Nanobody substitutions against a Saprospirales kinase domain-containing protein

A loop tryptophan stood out at the site, surrounded by side chains of the starting nanobody. It belonged to the target, a phosphoribulokinase/uridine kinase domain-containing protein from Saprospirales.

Target sequence: MVIGIGGASRAGKTTLAERLKQYFQQEGKPTTILHQDEFVFPIEQIPRINDLVDWECPASIDFRKLRQAIEERLLQFRVVLVEGLLAFADPAVDELYDKKIFLDIDEATFRERKASDRRWGMEPTWYVDHIWNSYCKYGRPAVEGHDWLVLNAAVPIDLAEVIRFLR

Starting binder: QVQLQESGGGLVQAGGSLRLSCAASGYTNSIRMMGWYRQAPGKEREFVAAISYDGITNYADSVKGRFTISRDNAKNTVYLQMNSLKPEDTAVYYCAATLGPFDDGELYWGQGTQVTVSS

A model of the two together, with the target as the first chain:
């Protein structure tokens, strides 16, 4: 089973993926997580914005390597979790997902969480705007059909709801 | 996965200088941010300085004007030039890095290097 987990920066994708991994492993199902940020092209190939590396565009991600890694992990694991802001942006990767989870936040929540993130000091306001605009353009899928779960990531995630969806 | 190795720590007299280095190895294709934290005995680890791939820098107020961060992208190495050192700068200095894209990744940490500033 391949599960996609998408959502904005700081939406809690990685935390949910780790909680689901623990759940499936307790159920005796070998489970692995693929993090989209480990499938990035060499920096020289990534487009630039205002003379800076554009970390926020789909051209930054090597989706062929990501697809290949999913297929390889399915030889060893019963459950493959894929998490990233652009988890649903590439059709060839998207077709591999059996279940899709989207962690939705509004702009106000994003900006509050981003402003409180002091790991590197403060980023320029224009780049924070770029992160949000890129997410809106590339990271928000058109949510259609019955294989989607959309969660409000402004509140704590109800793991029991997620597990019911994955059954 | 990224591994970080610090060097250049030591004992120095107040008013002196030290230069720290941190080399990244492993998966280094997309190191977005590199920087330095420090932790004095009995205190929380605190931000010191950061530098992006494109050379955009950020400093804690307590070190502005005395410390300079720089980065050699070809070597995946970050440097901290520490001038006008004070006893209050005594700490273990940790290298930190995160991968791109999307500012979503976890911090990778080095093992730390001791800096001791004697009066």
């Amino acid at each position: 089973m391949v599960i996609g987990i998408g959502g904005a920066s700081r939406a809690g994708k990685t935390t949910l993926a780790e909680r689901l991994k623990q759940y499936f492993q307790q159920e005796g199902k070998p489970t692995t997580i693929l993090h989209q940020d480990e499938f990035v092209f060499p920096i020289e190939q990534i487009p630039r914005i205002n003379d800076l590396v554009d970390w926020e565009c789909p051209a930054s991600i090597d989706f062929r390597k990501l697809r290949q890694a999913i297929e390889e992990r399915l030889l060893q694991f019963r459950v493959v979790l894929v998490e990233g802001l652009l988890a649903f942006a590439d059709p060839a990767v998207d077709e591999l997902y059996d279940k899709k989870i989207f962690l939705d936040i509004d702009e106000a929540t994003f900006r509050e969480r981003k402003a409180s993130d002091r790991r590197w000091g403060m980023e320029p306001t224009w780049y924070v705007d770029h992160i949000w605009n890129s997410y809106c353009k590339y990271g928000r899928p058109a949510v259609e059909g019955h294989d989607w779960l959309v969660l409000n990531a402004a509140v704590p995630i109800d793991l029991a709801e997620v597990i019911r969806f994955l059954r | 996965q990224v591994q970080l190795q610090e060097s250049g720590g030591g004992l120095v007299q107040a008013g002196g200088s030290l230069r720290l280095s941190c080399a990244a190895s492993g998966y280094t294709n997309s190191i977005r941010m590199m920087g330095w934290y420090r932790q004095a005995p009995g205190k929380e680890r605190e931000f010191v300085a950061a530098i992006s791939y494109d050379g955009i820098t950020n400093y804690a107020d307590s070190v502005k004007g005395r410390f300079t961060i720089s980065r050699d992208n070809a070597k995946n190495t970050v440097y901290l030039q520490m001038n006008s050192l004070k006893p209050e700068d005594t700490a273990v200095y940790y290298c930190a890095a995160t991968l791109g894209p999307f500012d979503d990744g976890e911090l990778y940490w080095g093992q730390g290097t001791q800096v001791t500033v004697s009066s």

Every structure and binding verdict here came from computation, not experiment. Numbering is sequential along each chain, not by antibody convention.

1. Met33→Asn/Leu107→Lys replaced binder residues lying against that tryptophan, target Trp120; the leucine also touched target Arg119. With these in place, the binder was predicted to bind better, and it became the working design. Asn33 added target Met122, while Lys107 formed a salt bridge with target Asp117. Gaining these partners without giving up Trp120 probably helped.

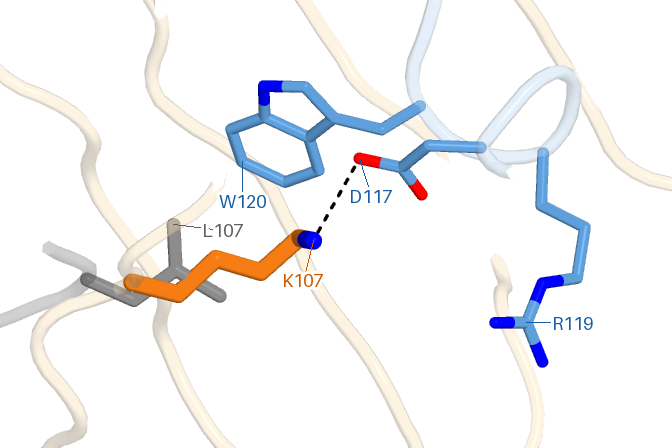
Leu107→Lys beside Asp117, Arg119 and Trp120, with the old side chain gray, the new one orange and target residues blue. Dashes in these pictures mark polar contacts in a single prediction; the text counts only contacts that most of the models share.

2. Asn33→Leu/Tyr53→Lys/Asp54→Met changed that asparagine and two CDR2 residues. The tyrosine had covered target Ile43 and Val53; the aspartate had bonded to target Arg48 and the Val53 backbone. This left a far weaker predicted binder. No reliable pose emerged, so blaming lost CDR2 contacts would be conjecture.

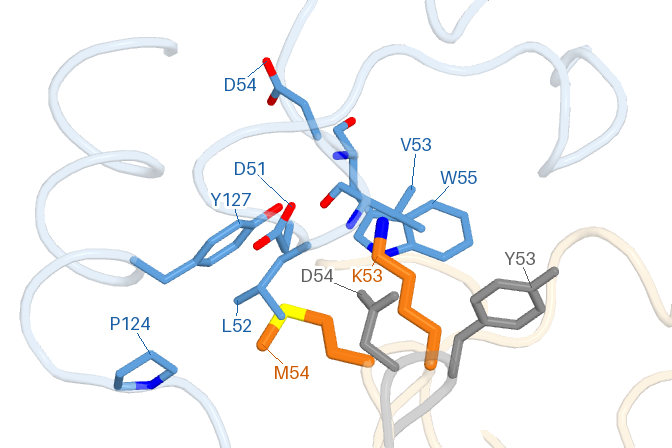
Asp54→Met/Tyr53→Lys, laid onto the earlier pose, near target Leu52, Val53 and Trp55.

3. In Ser30→Phe/Asn33→Tyr/Gly100→Pro, the serine had touched target Val40 and the Asp37 backbone, the asparagine Trp120 and Met122, and the glycine very little. The computed verdict was a severely impaired binder. Phe30 reached target Ile43 and Trp55, but the pose moved and binder Tyr27 lost its hydrogen bonds to the target backbone. The added bulk may have displaced CDR1.

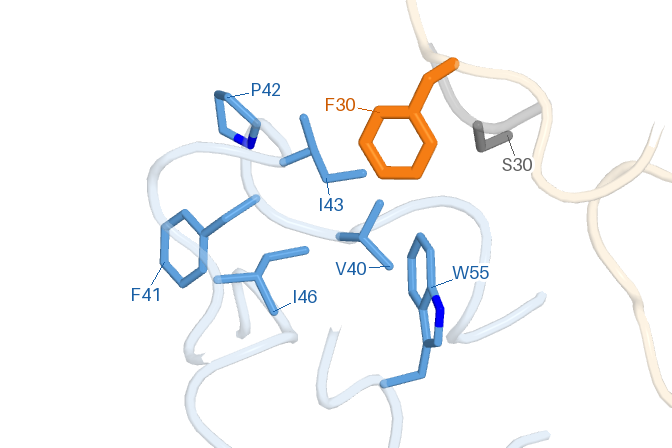
Ser30→Phe near target Val40, Ile43 and Trp55, with the old binder laid onto the new pose.

4. Thr98→Asp/Phe102→Pro/Asp103→Ser altered CDR3 residues that had respectively touched target Trp120, nestled against Ile61, Leu85 and Leu86, and paired with Arg10 and Lys114. This form was predicted to grip less tightly. That hydrophobic packing and those salt bridges disappeared, and Asp98 approached the like-charged target Asp37; any of these could have contributed.

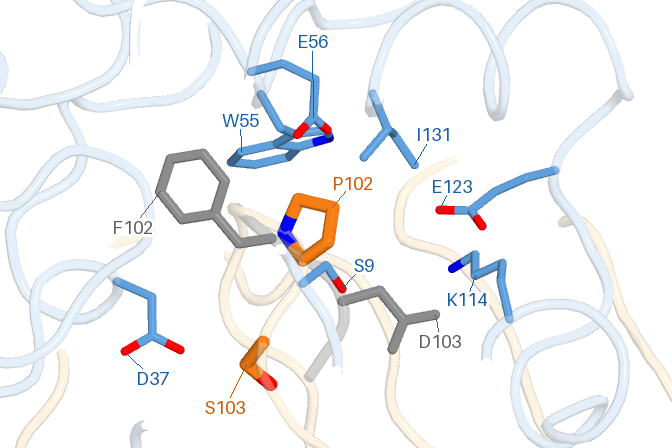
Phe102→Pro/Asp103→Ser near target Ser9, Glu56, Lys114 and Ile131.

5. Asn33→Leu/Ile56→Tyr/Asp104→Tyr replaced neighbors of target Met122, plus an aspartate near target Asp37. When modeled, the complex was destabilized. The tyrosines found target Pro124 and Lys114, but Leu33 lost Met122 and binder Lys107 lost its salt bridge, perhaps outweighing the new packing.

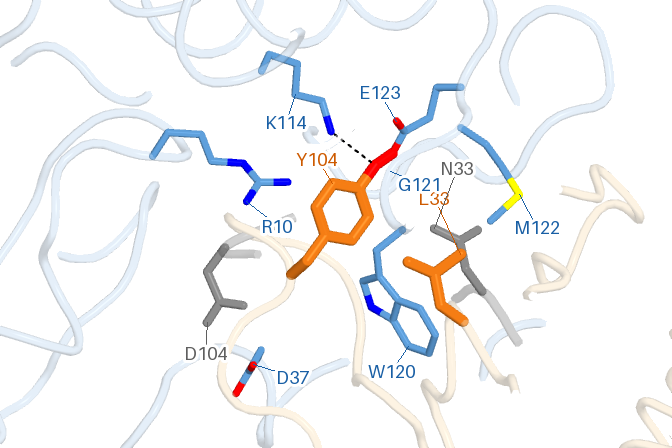
Asp104→Tyr/Asn33→Leu near target Asp37, Lys114, Trp120 and Met122.

6. In Ser52→Phe/Ile56→Trp/Leu99→Asn, the serine had grazed target Met122, the isoleucine had rested on Leu52 and Met122, and the leucine on Asp37. The prediction flagged it as much looser than the working design. It could not be placed reliably, though large rings might have crowded CDR2.

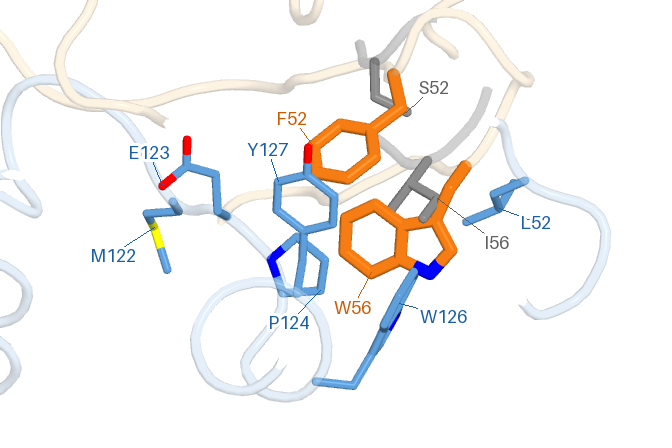
Ile56→Trp/Ser52→Phe near target Leu52, Met122 and Pro124.

7. Arg32→Asn/Phe102→Arg/Glu106→Pro replaced an arginine paired with target Glu56 and Glu123, the phenylalanine on the target's hydrophobic patch, and a glutamate skimming target Thr14. With these in place, predicted binding improved, and the mutant became the working design. In a shifted pose, Arg102 hydrogen-bonded to the target Trp120 backbone and lay against Glu123, while Pro106 also met Trp120. Closer engagement of this loop apparently compensated for the surrendered contacts.

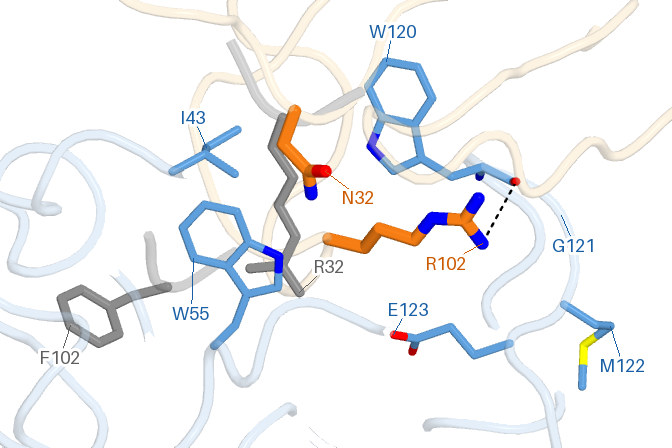
Phe102→Arg/Arg32→Asn near target Trp55, Trp120 and Glu123, with the old binder laid onto the new pose.

8. In Gly35→Tyr/Asp103→Leu/Asp104→Tyr, the glycine had brushed target Trp120, Asp103 had bonded to target Ser9, Lys13 and Arg119, and Asp104 had sat near target Glu83. The substitutions left a much weaker predicted binder. Tyr35 and Leu103 contacted the tryptophan while binder Asn33 and Phe47 lost it, suggesting competition for limited space.

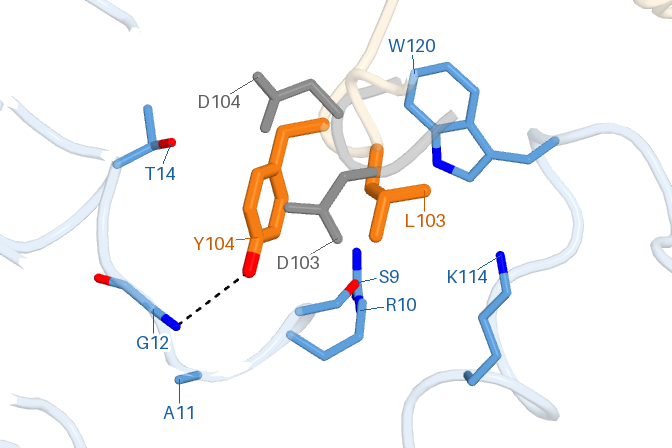
Asp103→Leu/Asp104→Tyr near target Ser9, Arg10, Thr14 and Trp120.

9. Asn32→Phe/Tyr53→Val/Ile56→Arg changed residues resting on target Trp55, Ile43 and Leu52, respectively. The computed verdict was a greatly impaired binder. Each kept its partner, but the binder moved and its framework Phe47 left target Trp120 and Gly121, a possible source of the penalty.

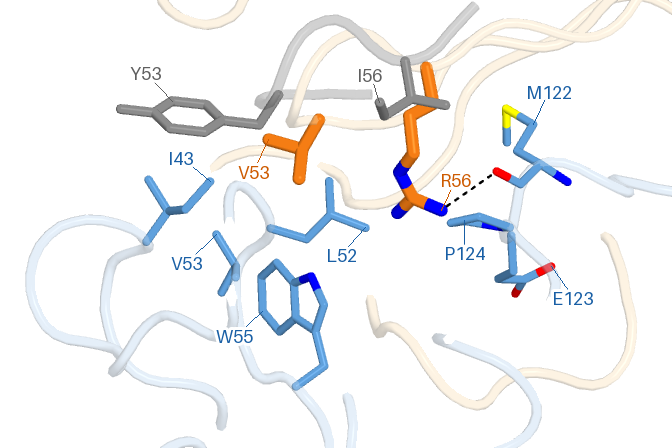
Tyr53→Val/Ile56→Arg near target Ile43, Leu52 and Trp55.

10. Pro101→Phe/Asp103→Ser replaced a proline against target Asp37 and Trp55 and the aspartate paired with target Lys13. This form was expected to hold less tightly. Phe101 reached target Ile61, Leu85 and Leu86, but Ser103 made little contact, and binder Tyr37 and Asn58 lost hydrogen bonds to the Trp120 loop. Refilling the hydrophobic patch seemingly could not compensate.

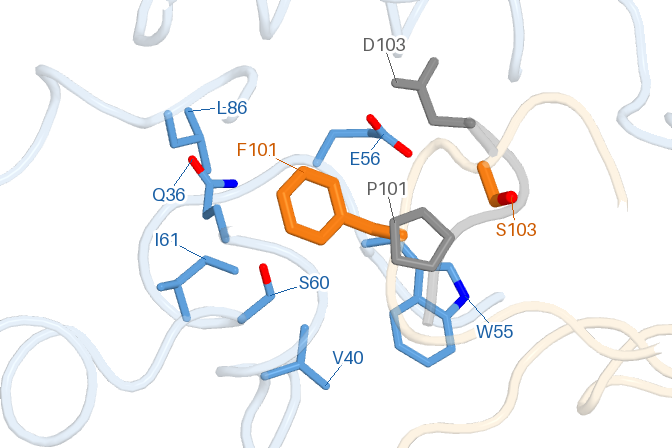
Pro101→Phe/Asp103→Ser near target Trp55, Glu56, Ile61 and Leu86.

11. Asn32→His/Pro101→Asp changed binder residues leaning on target Trp55. The modeled complex was destabilized. His32 gained a hydrogen bond to Trp55, but Asp101 lost the proline's packing and sat near target Glu56, making charge repulsion a plausible cause.

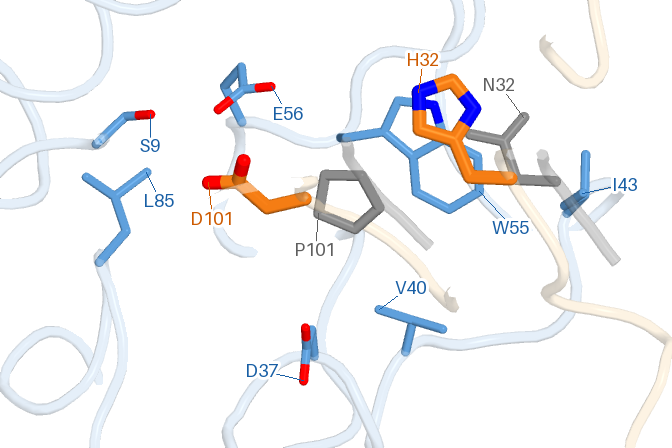
Pro101→Asp/Asn32→His near target Asp37, Trp55 and Glu56.

12. Gly100→Val/Pro106→Trp enlarged a glycine grazing target Trp55 and the proline on target Trp120. The prediction marked it as far looser than the working design. Both made more contact, yet the pose changed and binder Phe47 and Asn58 lost contacts with the Trp120 loop. The glycine and proline may have maintained CDR3's shape.

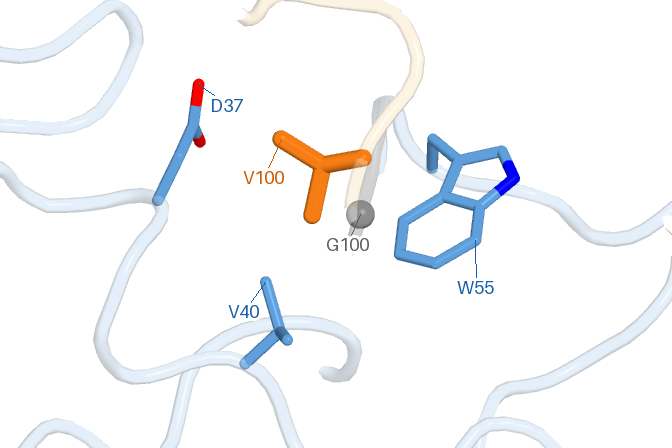
Gly100→Val near target Asp37, Val40 and Trp55.

13. Tyr53→Gly/Ile56→Tyr/Asp103→Thr replaced partners of target Ile43, Leu52 and Lys13, respectively. With these in place, predicted binding was much worse. The binder shifted and none of the new residues made firm contact, suggesting that CDR2 had lost its footing.

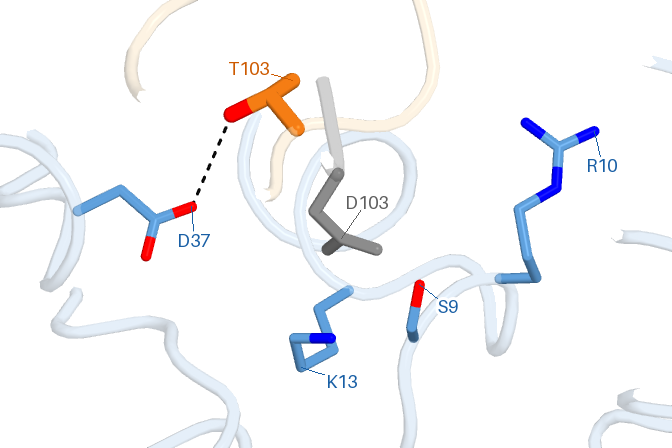
Asp103→Thr near target Ser9, Arg10, Lys13 and Asp37.

14. In Asp54→Glu/Pro101→Phe/Asp104→Glu, the old residues had respectively paired with target Arg48, rested on Asp37 and Trp55, and neighbored Glu83. This left a far weaker predicted binder. Phe101 added target Ile61, but Glu54 lost the salt bridge, Glu104 made only glancing contacts, and binder Arg102 lost its hydrogen bond to Trp120. The accompanying shift in pose probably contributed.

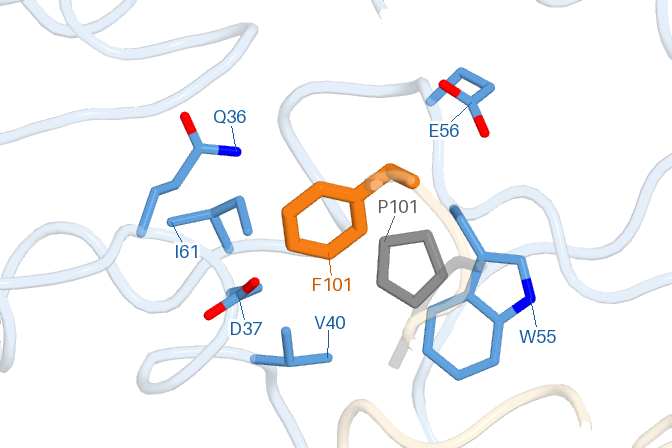
Pro101→Phe near target Asp37, Trp55 and Ile61.

15. Leu99→Asn/Asp103→Ser/Asp104→Arg replaced a leucine skimming target Trp55, the aspartate paired with target Lys13, and the aspartate near target Glu83. The computed verdict was an improved binder, which became the working design. Arg104 lay against target His35 and formed salt bridges with Asp37 and Glu83, while Asn99 and Ser103 touched little. Turning repulsion into attraction was the likeliest explanation, although no mutant isolated it.

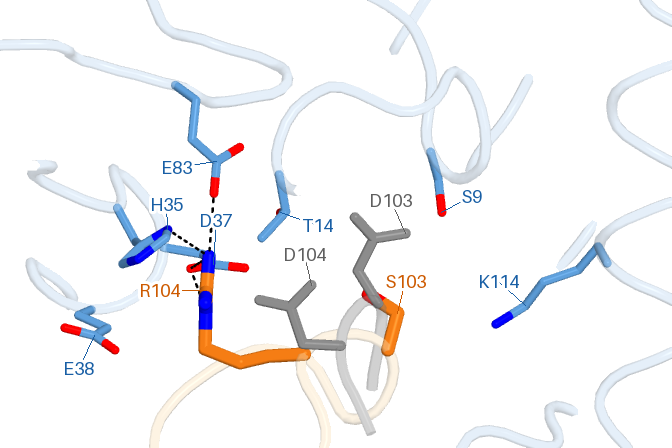
Asp104→Arg/Asp103→Ser near target Ser9, His35, Asp37 and Glu83.

16. Asn32→Leu/Gly35→Val changed the asparagine on target Trp55 and the glycine beside target Trp120. This form was predicted to grip far less tightly. Without a dependable pose, contacts could not explain the result.

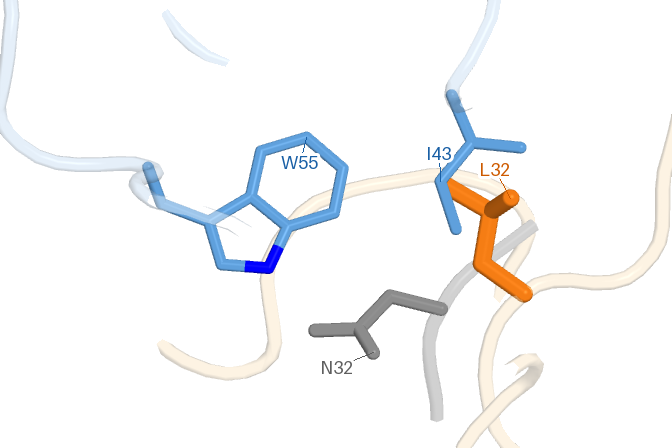
Asn32→Leu near target Ile43 and Trp55.

17. In Asn29→Val/Pro106→Val, the asparagine had touched target Pro42 and bonded backbone-to-backbone with Ile43, while the proline had rested on Trp120. The modeled complex was strongly destabilized. Val106 kept Trp120, but the pose moved, Val29 disengaged and binder Asn32 left target Trp55. Branched valines may have disturbed either loop's backbone.

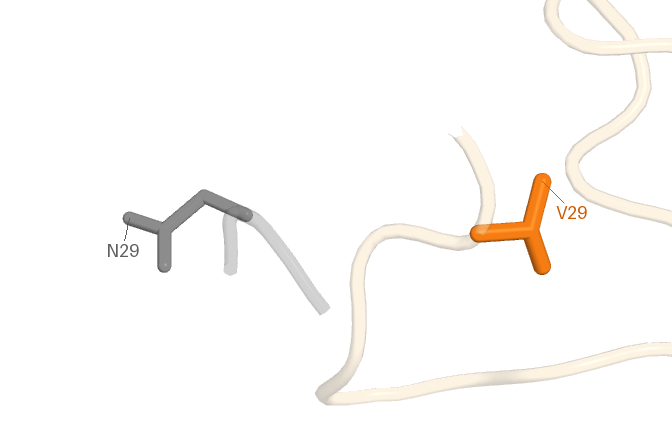
Asn29→Val, with the old binder laid onto the new pose.

The best design was mutant 15, predicted to bind far better than the start, with a confidently modeled interface. It carried Arg32→Asn/Met33→Asn/Leu99→Asn/Phe102→Arg/Asp103→Ser/Asp104→Arg/Glu106→Pro/Leu107→Lys.

Final binder: QVQLQESGGGLVQAGGSLRLSCAASGYTNSINNMGWYRQAPGKEREFVAAISYDGITNYADSVKGRFTISRDNAKNTVYLQMNSLKPEDTAVYYCAATNGPRSRGPKYWGQGTQVTVSS

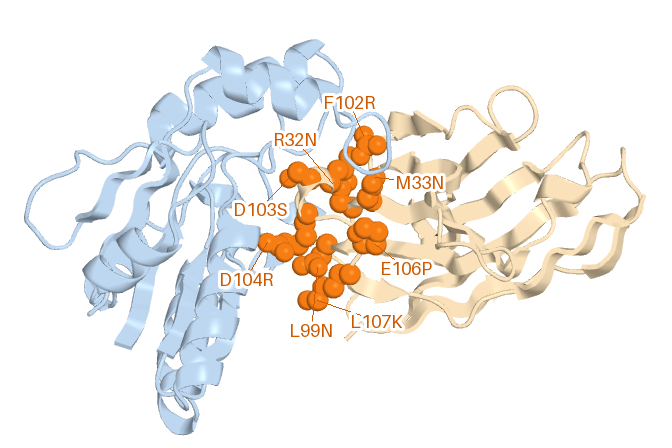
The whole final complex, target pale blue and binder pale orange, with side chains that differ from the start as orange spheres.

The predictions favored enclosing target Trp120 with the binder's aromatic Tyr37 and Phe47 and compact Asn33, Ala50, Ala96, Thr98 and Pro106, while binder Asn58 hydrogen-bonded to the neighboring backbone. They also favored positive CDR3 side chains facing target acids: Arg102 with Glu123, Arg104 with Asp37 and Glu83, and Lys107, in the final pose, with Glu38. Modestly sized Asn32 and Pro101 suited target Trp55, while Asn29, aromatic Tyr53 and short, polar Asp54 held the target around Ile43 and Val53.

The predictions disfavored mutants placing acids at binder positions 98 or 101, adding bulk at 35, 56 or 100, or replacing Tyr53, Pro101 or Pro106, although each such substitution came with others. Extra hydrophobic contact generally failed to pay when the hold on the target's Trp120 loop loosened.